# Fitting an antibody to the helices of a DUF4351 protein

How can an antibody cover a greasy patch without stranding the charges beside it? The target, a DUF4351 domain-containing protein from Alphaproteobacteria, poses this problem: one helix mixes leucines with arginine and glutamate, and a nearby turn exposes polar backbone. Every structure and binding effect here is a model's presumably reasonable guess, and none is measured.

Target: MHETGDNYLDPLRKAEGKAETLLRLLERRFPPVPETRRAQVQAATVEQLDAWLDAVLDAPDLDAVFEVTAH

Starting antibody Fv: VH: QVQLVESGPEMRKPGESLKISCKTSGYTFTRYVIAWVRQLPGKGLQWMGIIFPGFGIIRYHPSVQGHVTMSTDSSLTTAYLQWSSLKASDTGIYYCARFLGSGSSEPFLGSWGQGTLVTVSS VL: DIQLTQSPDSLAVSLGERATINCKSSQSLYDSYYGQNALAWYQHKSGQPPKLLFFWASTRASGVSDRFSGSGSGTDFTLTIDNLQAEDVALYYCQHGLDSNSNFGQGTKLEIK

Here is the predicted structure of the unmutated complex.
Amino acid sequence: MHETGDNYLDPLRKAEGKAETLLRLLERRFPPVPETRRAQVQAATVEQLDAWLDAVLDAPDLDAVFEVTAH
Amino acid sequence: QVQLVESGPEMRKPGESLKISCKTSGYTFTRYVIAWVRQLPGKGLQWMGIIFPGFGIIRYHPSVQGHVTMSTDSSLTTAYLQWSSLKASDTGIYYCARFLGSGSSEPFLGSWGQGTLVTVSS
Amino acid sequence: DIQLTQSPDSLAVSLGERATINCKSSQSLYDSYYGQNALAWYQHKSGQPPKLLFFWASTRASGVSDRFSGSGSGTDFTLTIDNLQAEDVALYYCQHGLDSNSNFGQGTKLEIK
């Protein structure tokens, strides 16, 4: 559709999408999400974001999500 | 206030290594993308690539892919550009610049370092 | 890759007159996510870093004189400098912001006639 002038595959936009999705899921499960945790999400590598995304739906609490490491 | 302060002028011979720095202040380092831009003698501005410390993303322009390495140290709020083996054709001025907006929102170069002169000659 | 071609390569304009610099892109710079044309203009004076003039084609950066204007869409963009002053002597560049792997135009040298 919008093949010219757009780059939906840009790694920057993909990483931002992952962070936004994670923050939405955290807010739905564990409101409110503290600013320190929001900052942590915005500073995480893509690998770390993926690990937290895998954990967020099954975690018992907010802290449990962030205890998961990519390694 | 946003500042980008680059390391001083460098003189090297071909084949030598070099690491130049871009110390940032006045903003949240991990929220903004840093671009490297160079100007070779008699040429215009050339995009070299970007590094996004927050997500650990690096993209090299094809013209420098495999020739330079970009990195950061978030504890020092500093971006680096380095060569393992310089060429005479690397002689030029190297700028770091920050994206105007956080992440990908305004991918234009709003704040600039003062430039680092790199001279590579036999 | 997106290529940007500026015209002219150089121009000389009398003080107080209008300078016009064009930038043509090899493909549309319309960014559907942001609803804007991802084109910026820079001024580069000798001995100084480049200075952002416009972004999103026509949005003026902070501290840029209202004698400057940016316009255009799609593939064709224009930087206009009215009432030319001696301090406007510089190189001018366009840059696209559509992809994080970007490019500059080749530059346009502006001189006083």

Antibody residues are marked HC (heavy chain) or LC (light chain) and numbered sequentially along each chain; unmarked residues are the target's. Each design mutates the best so far, the incumbent, and is compared with it.

## Leu12 and the light-chain edge

The first design changes HC phenylalanine 52 to isoleucine and LC serine 32 to asparagine. The phenylalanine, in CDR-H2, rests on Leu12, while the serine hydrogen-bonds to Asp6. Computed binding goes down, so the starting antibody stays. The model cannot place this variant reliably, leaving no contacts to explain the loss.

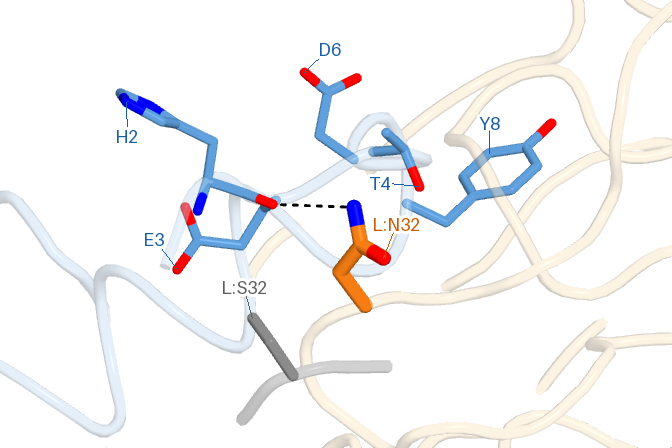
LC serine 32 to asparagine near Asp6 and Tyr8, with the old side chain gray, the new one orange and target residues blue. These views use one predicted model apiece and draw its polar contacts as dashes; a bond that most other predictions lack is treated as absent in the text.

Next come HC arginine 31 to lysine, LC glycine 97 to threonine and LC serine 100 to leucine. The arginine lies against Gln42, the glycine has no steady partner, and the serine hydrogen-bonds to Asp10 and touches Leu12. This design is superior by the score and becomes the incumbent. LC Leu100 now leans on Tyr8, LC Thr97 grazes Tyr8 and Leu9, and HC Lys31 only brushes Gln42. HC Phe99 gains Leu9, though HC Val33 leaves Leu12. Covering nonpolar surface may outweigh the lost hydrogen bonds, but the mutations share the credit.

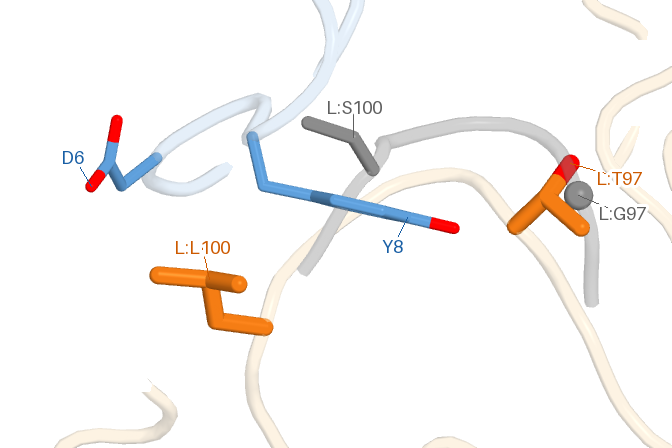
LC serine 100 to leucine and glycine 97 to threonine, beside Asp6 and Tyr8.

## The heavy-chain loops along the helix

HC phenylalanine 55 to lysine is paired with HC glycine 103 to isoleucine. The ring covers Ala15, Glu16, Ala19 and Leu49; the glycine, in CDR-H3, hardly reaches Glu16. The pair is expected to enhance affinity and is carried forward. HC Lys55 keeps Ala15 and Leu49 and hydrogen-bonds to the backbone of Gln42 and Ala44, plausibly because lysine offers a greasy stem with a tip suited to carbonyl oxygens. HC Ile103 spreads over Leu9, Leu12, Arg13 and Glu16, and its backbone bonds to Glu16. HC Thr30 also bonds to the Gln42 backbone.

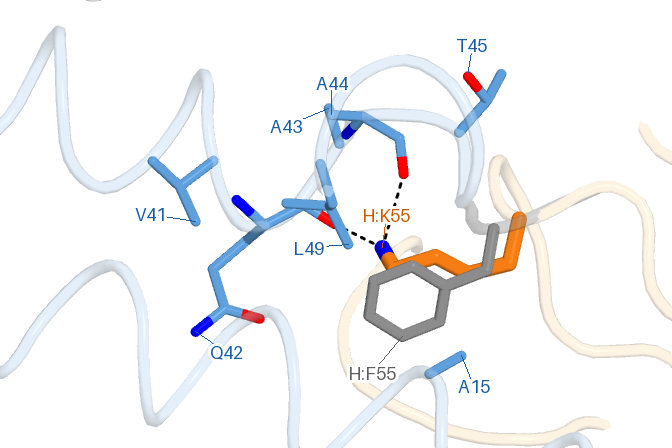
HC phenylalanine 55 to lysine among Ala15, Gln42, Ala44 and Leu49.

Within CDR-H3, a design takes HC serine 102 to proline and HC isoleucine 103 to glycine. The serine just skims Glu16, whereas the isoleucine has the broad footprint described above. Computed binding goes down sharply, and the incumbent holds. No dependable pose emerges; removing the isoleucine's bulk or stiffening the loop with proline could be responsible.

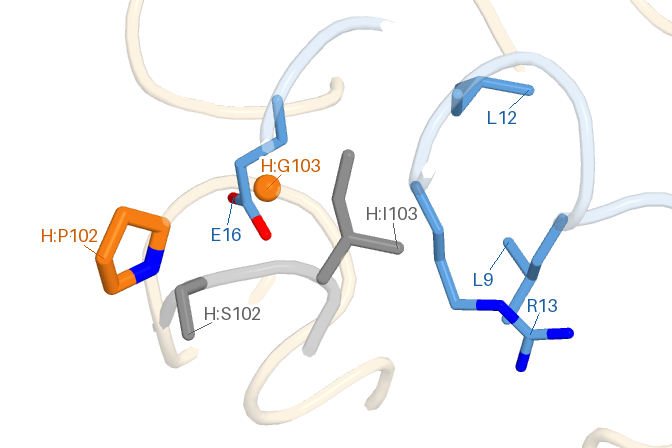
HC isoleucine 103 to glycine and serine 102 to proline, overlaid near Leu9, Leu12, Arg13 and Glu16.

Another combines HC phenylalanine 52 to aspartate, HC lysine 55 to phenylalanine and LC aspartate 99 to asparagine. HC Phe52 by now spans Leu12, Ala15 and Glu16, the lysine reaches the Gln42–Ala44 backbone, and LC Asp99 grazes Tyr8. The result is far inferior by the score and is dropped. HC Asp52 retains only Leu12, HC Phe55 trades the lysine's hydrogen bonds for a backbone bond to Val46, and LC Asn99 still grazes Tyr8. A carboxylate probably sits poorly between a leucine and a glutamate.

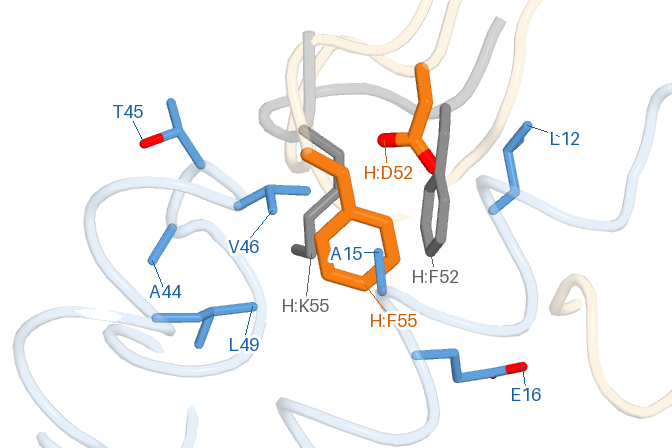
HC lysine 55 to phenylalanine and phenylalanine 52 to aspartate, with Leu12, Ala15, Glu16 and Val46.

Now consider HC arginine 59 to lysine with HC serine 102 to lysine. The arginine lies on Tyr8 and Pro11 and bonds to the Tyr8 backbone; the serine is only glancing off Glu16. Computed binding goes up, making this the incumbent. HC Lys102 runs along Glu16 and forms a salt bridge with Glu20, while HC Lys59 keeps only faint contacts. A long cation reaching the helix's acidic stretch is the likelier source of the gain, although neither mutation is tested alone.

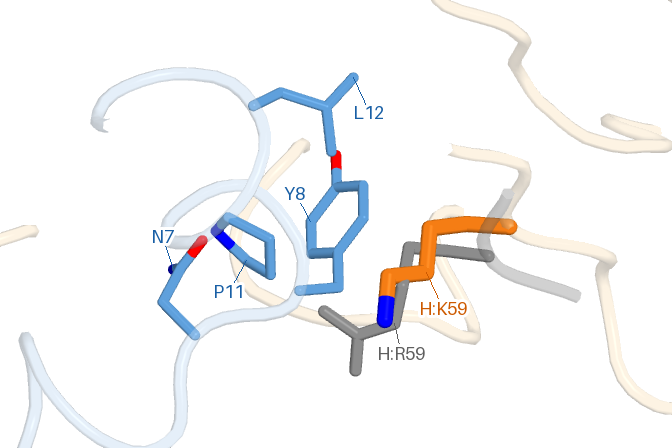
HC arginine 59 to lysine near Tyr8, Pro11 and Leu12.

HC lysine 102 to alanine then accompanies LC tyrosine 33 to phenylalanine. The lysine pairs with Glu20, and the tyrosine lies against Arg13. These mutations are expected to reduce affinity greatly and are not kept. LC Phe33 still meets Arg13, but HC Ala102 has no stable contact, which points toward the missing salt bridge without excluding a role for the tyrosine hydroxyl.

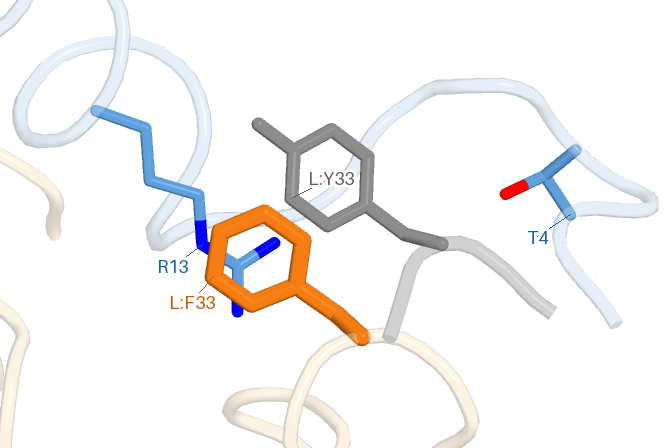
LC tyrosine 33 to phenylalanine beside Thr4 and Arg13.

## CDR-H2 and the turn around Ala44

One design makes three mutations: HC glycine 54 to tryptophan, HC isoleucine 57 to alanine and LC threonine 97 to tryptophan. The glycine skirts Ala43, Ala44 and Thr45, the isoleucine covers Pro11 and Leu12, and the threonine has a backbone hydrogen bond with Tyr8. By the score it is much inferior, so it is discarded. Its placement is uncertain, and crowding by the large rings or lost cover on Leu12 can only be suspected.

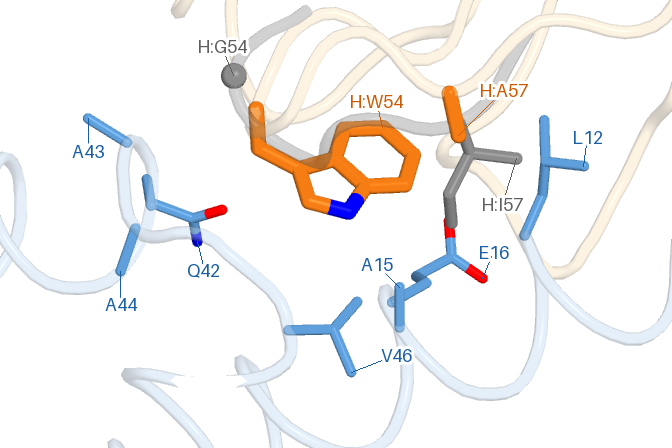
HC glycine 54 to tryptophan and isoleucine 57 to alanine, overlaid near Leu12, Ala43 and Ala44.

HC phenylalanine 52 to leucine comes with LC aspartate 99 to asparagine. As before, the ring spans Leu12, Ala15 and Glu16, and the aspartate is marginal at Tyr8. Computed binding goes down steeply, leaving the incumbent in place. HC Leu52 reaches only Leu12, LC Asn99 remains peripheral, and HC Thr30 loses Gln42 and Ala43. Hydrophobicity alone seems insufficient here; the ring's breadth may matter, though the LC mutation could contribute.

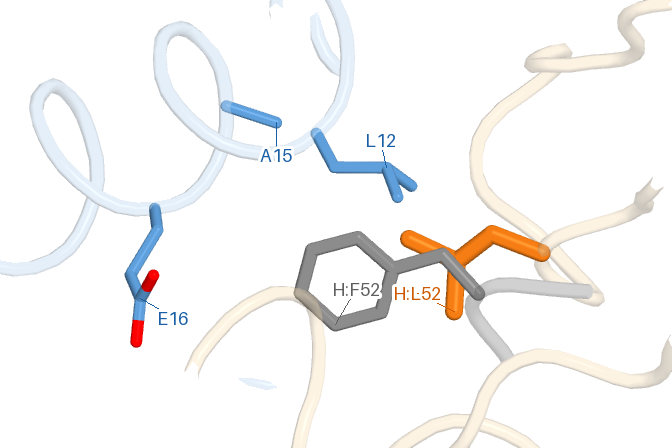
HC phenylalanine 52 to leucine facing Leu12, Ala15 and Glu16.

The following design changes HC glycine 54 to arginine, at the edge of the Ala44 turn, and LC leucine 100 to methionine, where the leucine rests on Tyr8. A large reduction in affinity is expected, and both are set aside. The model finds no trustworthy arrangement, so the cause stays open.

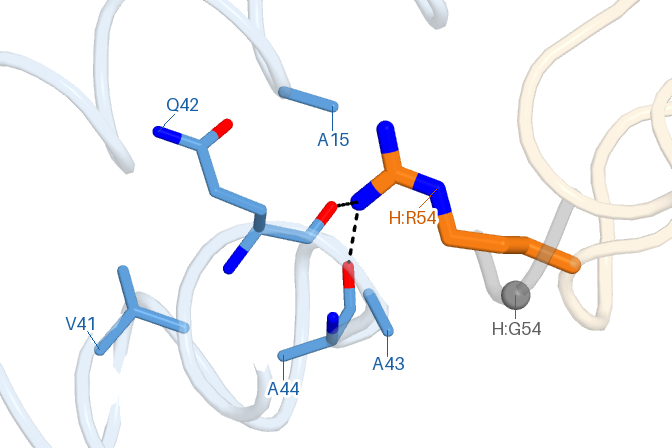
HC glycine 54 to arginine near Gln42, Ala43 and Ala44.

HC phenylalanine 52 to proline and HC glycine 54 to serine alter both the ring over Leu12, Ala15 and Glu16 and the glycine skirting the turn. The incumbent survives, as this design is far inferior by the score. HC Ser54 gains a hydrogen bond to the Ala44 backbone, but HC Pro52 holds only Leu12, and HC Thr30, Val33 and Lys55 each lose a contact. The new bond apparently cannot pay for a loop that fits less well.

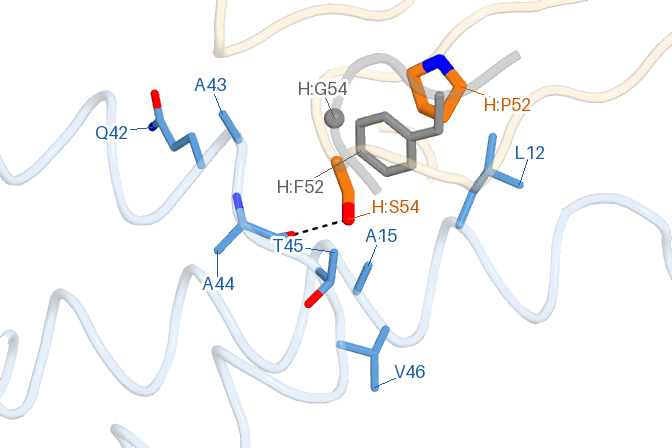
HC glycine 54 to serine and phenylalanine 52 to proline, with Leu12, Ala15 and Ala44.

## The helix face and its polar borders

HC valine 33 to methionine and LC tyrosine 33 to glutamine replace residues lying on Leu12 and Arg13, respectively. Computed binding goes down a long way, and the pair is abandoned. HC Met33 still touches Leu12, but HC Phe52 no longer does, and LC Gln33 scarcely reaches Arg13. The longer methionine may displace its neighbor, while glutamine lacks a ring to lay against arginine.

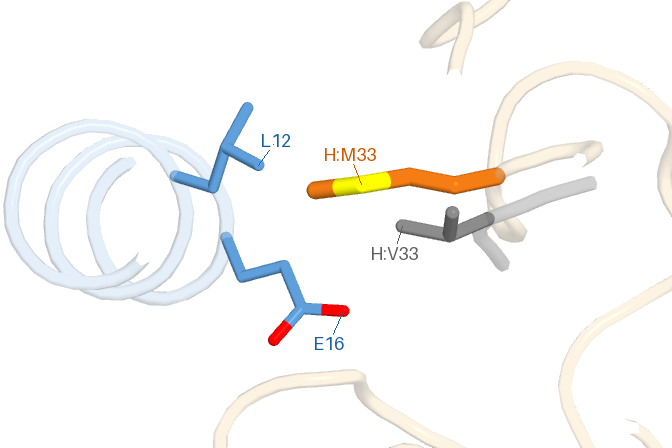
HC valine 33 to methionine beside Leu12 and Glu16.

Next are HC lysine 55 to phenylalanine, lysine 59 to arginine and isoleucine 103 to leucine. HC Lys55 bonds to the turn, HC Lys59 brushes Tyr8, Pro11 and Leu12, and HC Ile103 covers the helix from Leu9 to Glu16. The set is expected to reduce affinity severely and is rejected. The pose shifts: HC Phe55 lands on Leu12, while HC Arg59 and Leu103 make only glancing contact. Changing two anchors together may unseat the antibody.

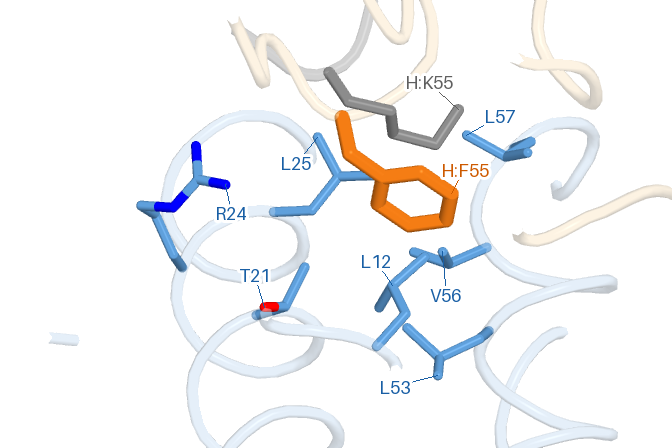
HC lysine 55 to phenylalanine in an overlay showing Leu12, Leu25, Leu53 and Leu57.

Charges are rearranged by HC lysine 102 to tyrosine, HC serine 104 to lysine and LC tyrosine 34 to glutamate. The old residues supply the Glu20 salt bridge, hydrogen bonds to Glu16 and a hydrogen bond to Arg13, respectively. This design is greatly inferior by the score and is not adopted. With no credible pose, the contacts offer no explanation, but placing opposite charges near Glu16 and Arg13 evidently guarantees nothing.

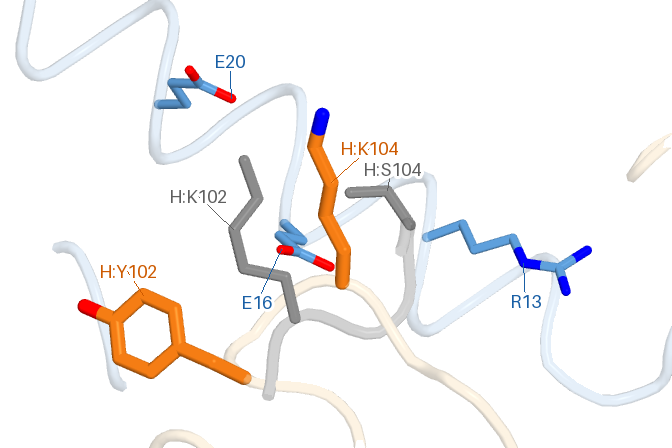
HC serine 104 to lysine and lysine 102 to tyrosine, near Arg13, Glu16 and Glu20.

LC aspartate 31 to glutamate joins LC leucine 98 to valine. The aspartate grazes Asn7, with which the leucine has a backbone hydrogen bond. Computed binding goes down heavily, and the incumbent remains. The complex cannot be modelled with confidence, so the cost of these conservative mutations is unexplained.

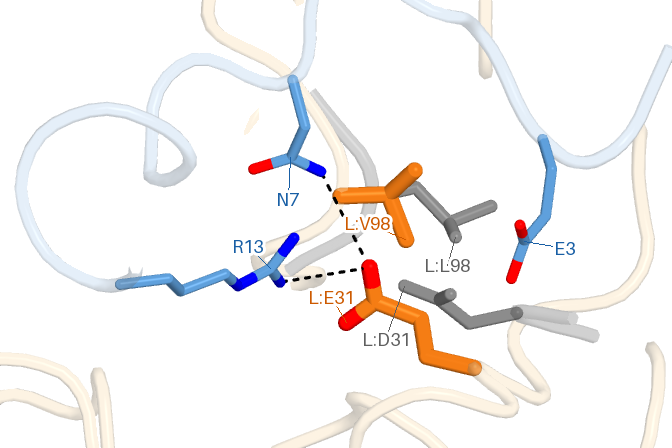
LC leucine 98 to valine and aspartate 31 to glutamate, with Glu3, Asn7 and Arg13.

## The whole interface

The best design carries HC Lys31, Lys55, Lys59, Lys102 and Ile103, with LC Thr97 and Leu100. It is far superior to the start by the score, and its predicted interface is moderately confident.

Final design: VH: QVQLVESGPEMRKPGESLKISCKTSGYTFTKYVIAWVRQLPGKGLQWMGIIFPGKGIIKYHPSVQGHVTMSTDSSLTTAYLQWSSLKASDTGIYYCARFLGKISSEPFLGSWGQGTLVTVSS VL: DIQLTQSPDSLAVSLGERATINCKSSQSLYDSYYGQNALAWYQHKSGQPPKLLFFWASTRASGVSDRFSGSGSGTDFTLTIDNLQAEDVALYYCQHTLDLNSNFGQGTKLEIK

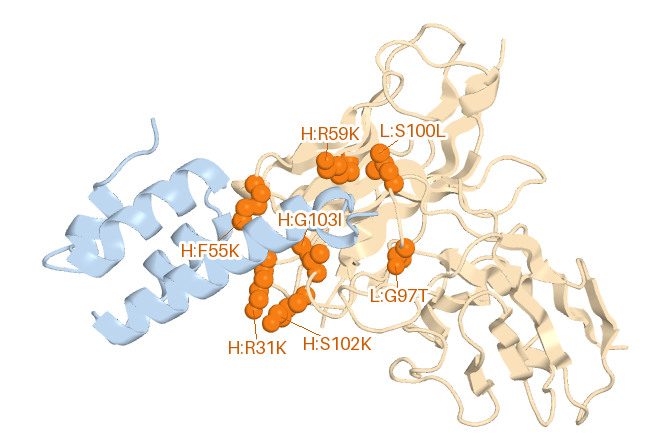
The final complex, with the target pale blue, the antibody pale orange and side chains that differ from the start as orange spheres.

The predictions favor close nonpolar cover for Leu9 and Leu12, centered on an aromatic ring at HC 52 and isoleucine at HC 103, with HC Val33, Ile50 and Ile57 around them. At the borders they favor lysine at HC 55 for the Gln42–Ala44 backbone, lysine at HC 102 for Glu20, and serine at HC 104 for Glu16. On the light chain, the favored design sets Tyr33 and Tyr34 against the target's Arg13, and Leu100 against its Tyr8.

Because mutations always arrive in groups, each preference is an inference. Still, the predictions argue against smaller or charged residues at HC 52, any added side chain at HC 54, lengthening HC Val33, and giving up either anchoring lysine or HC Ile103.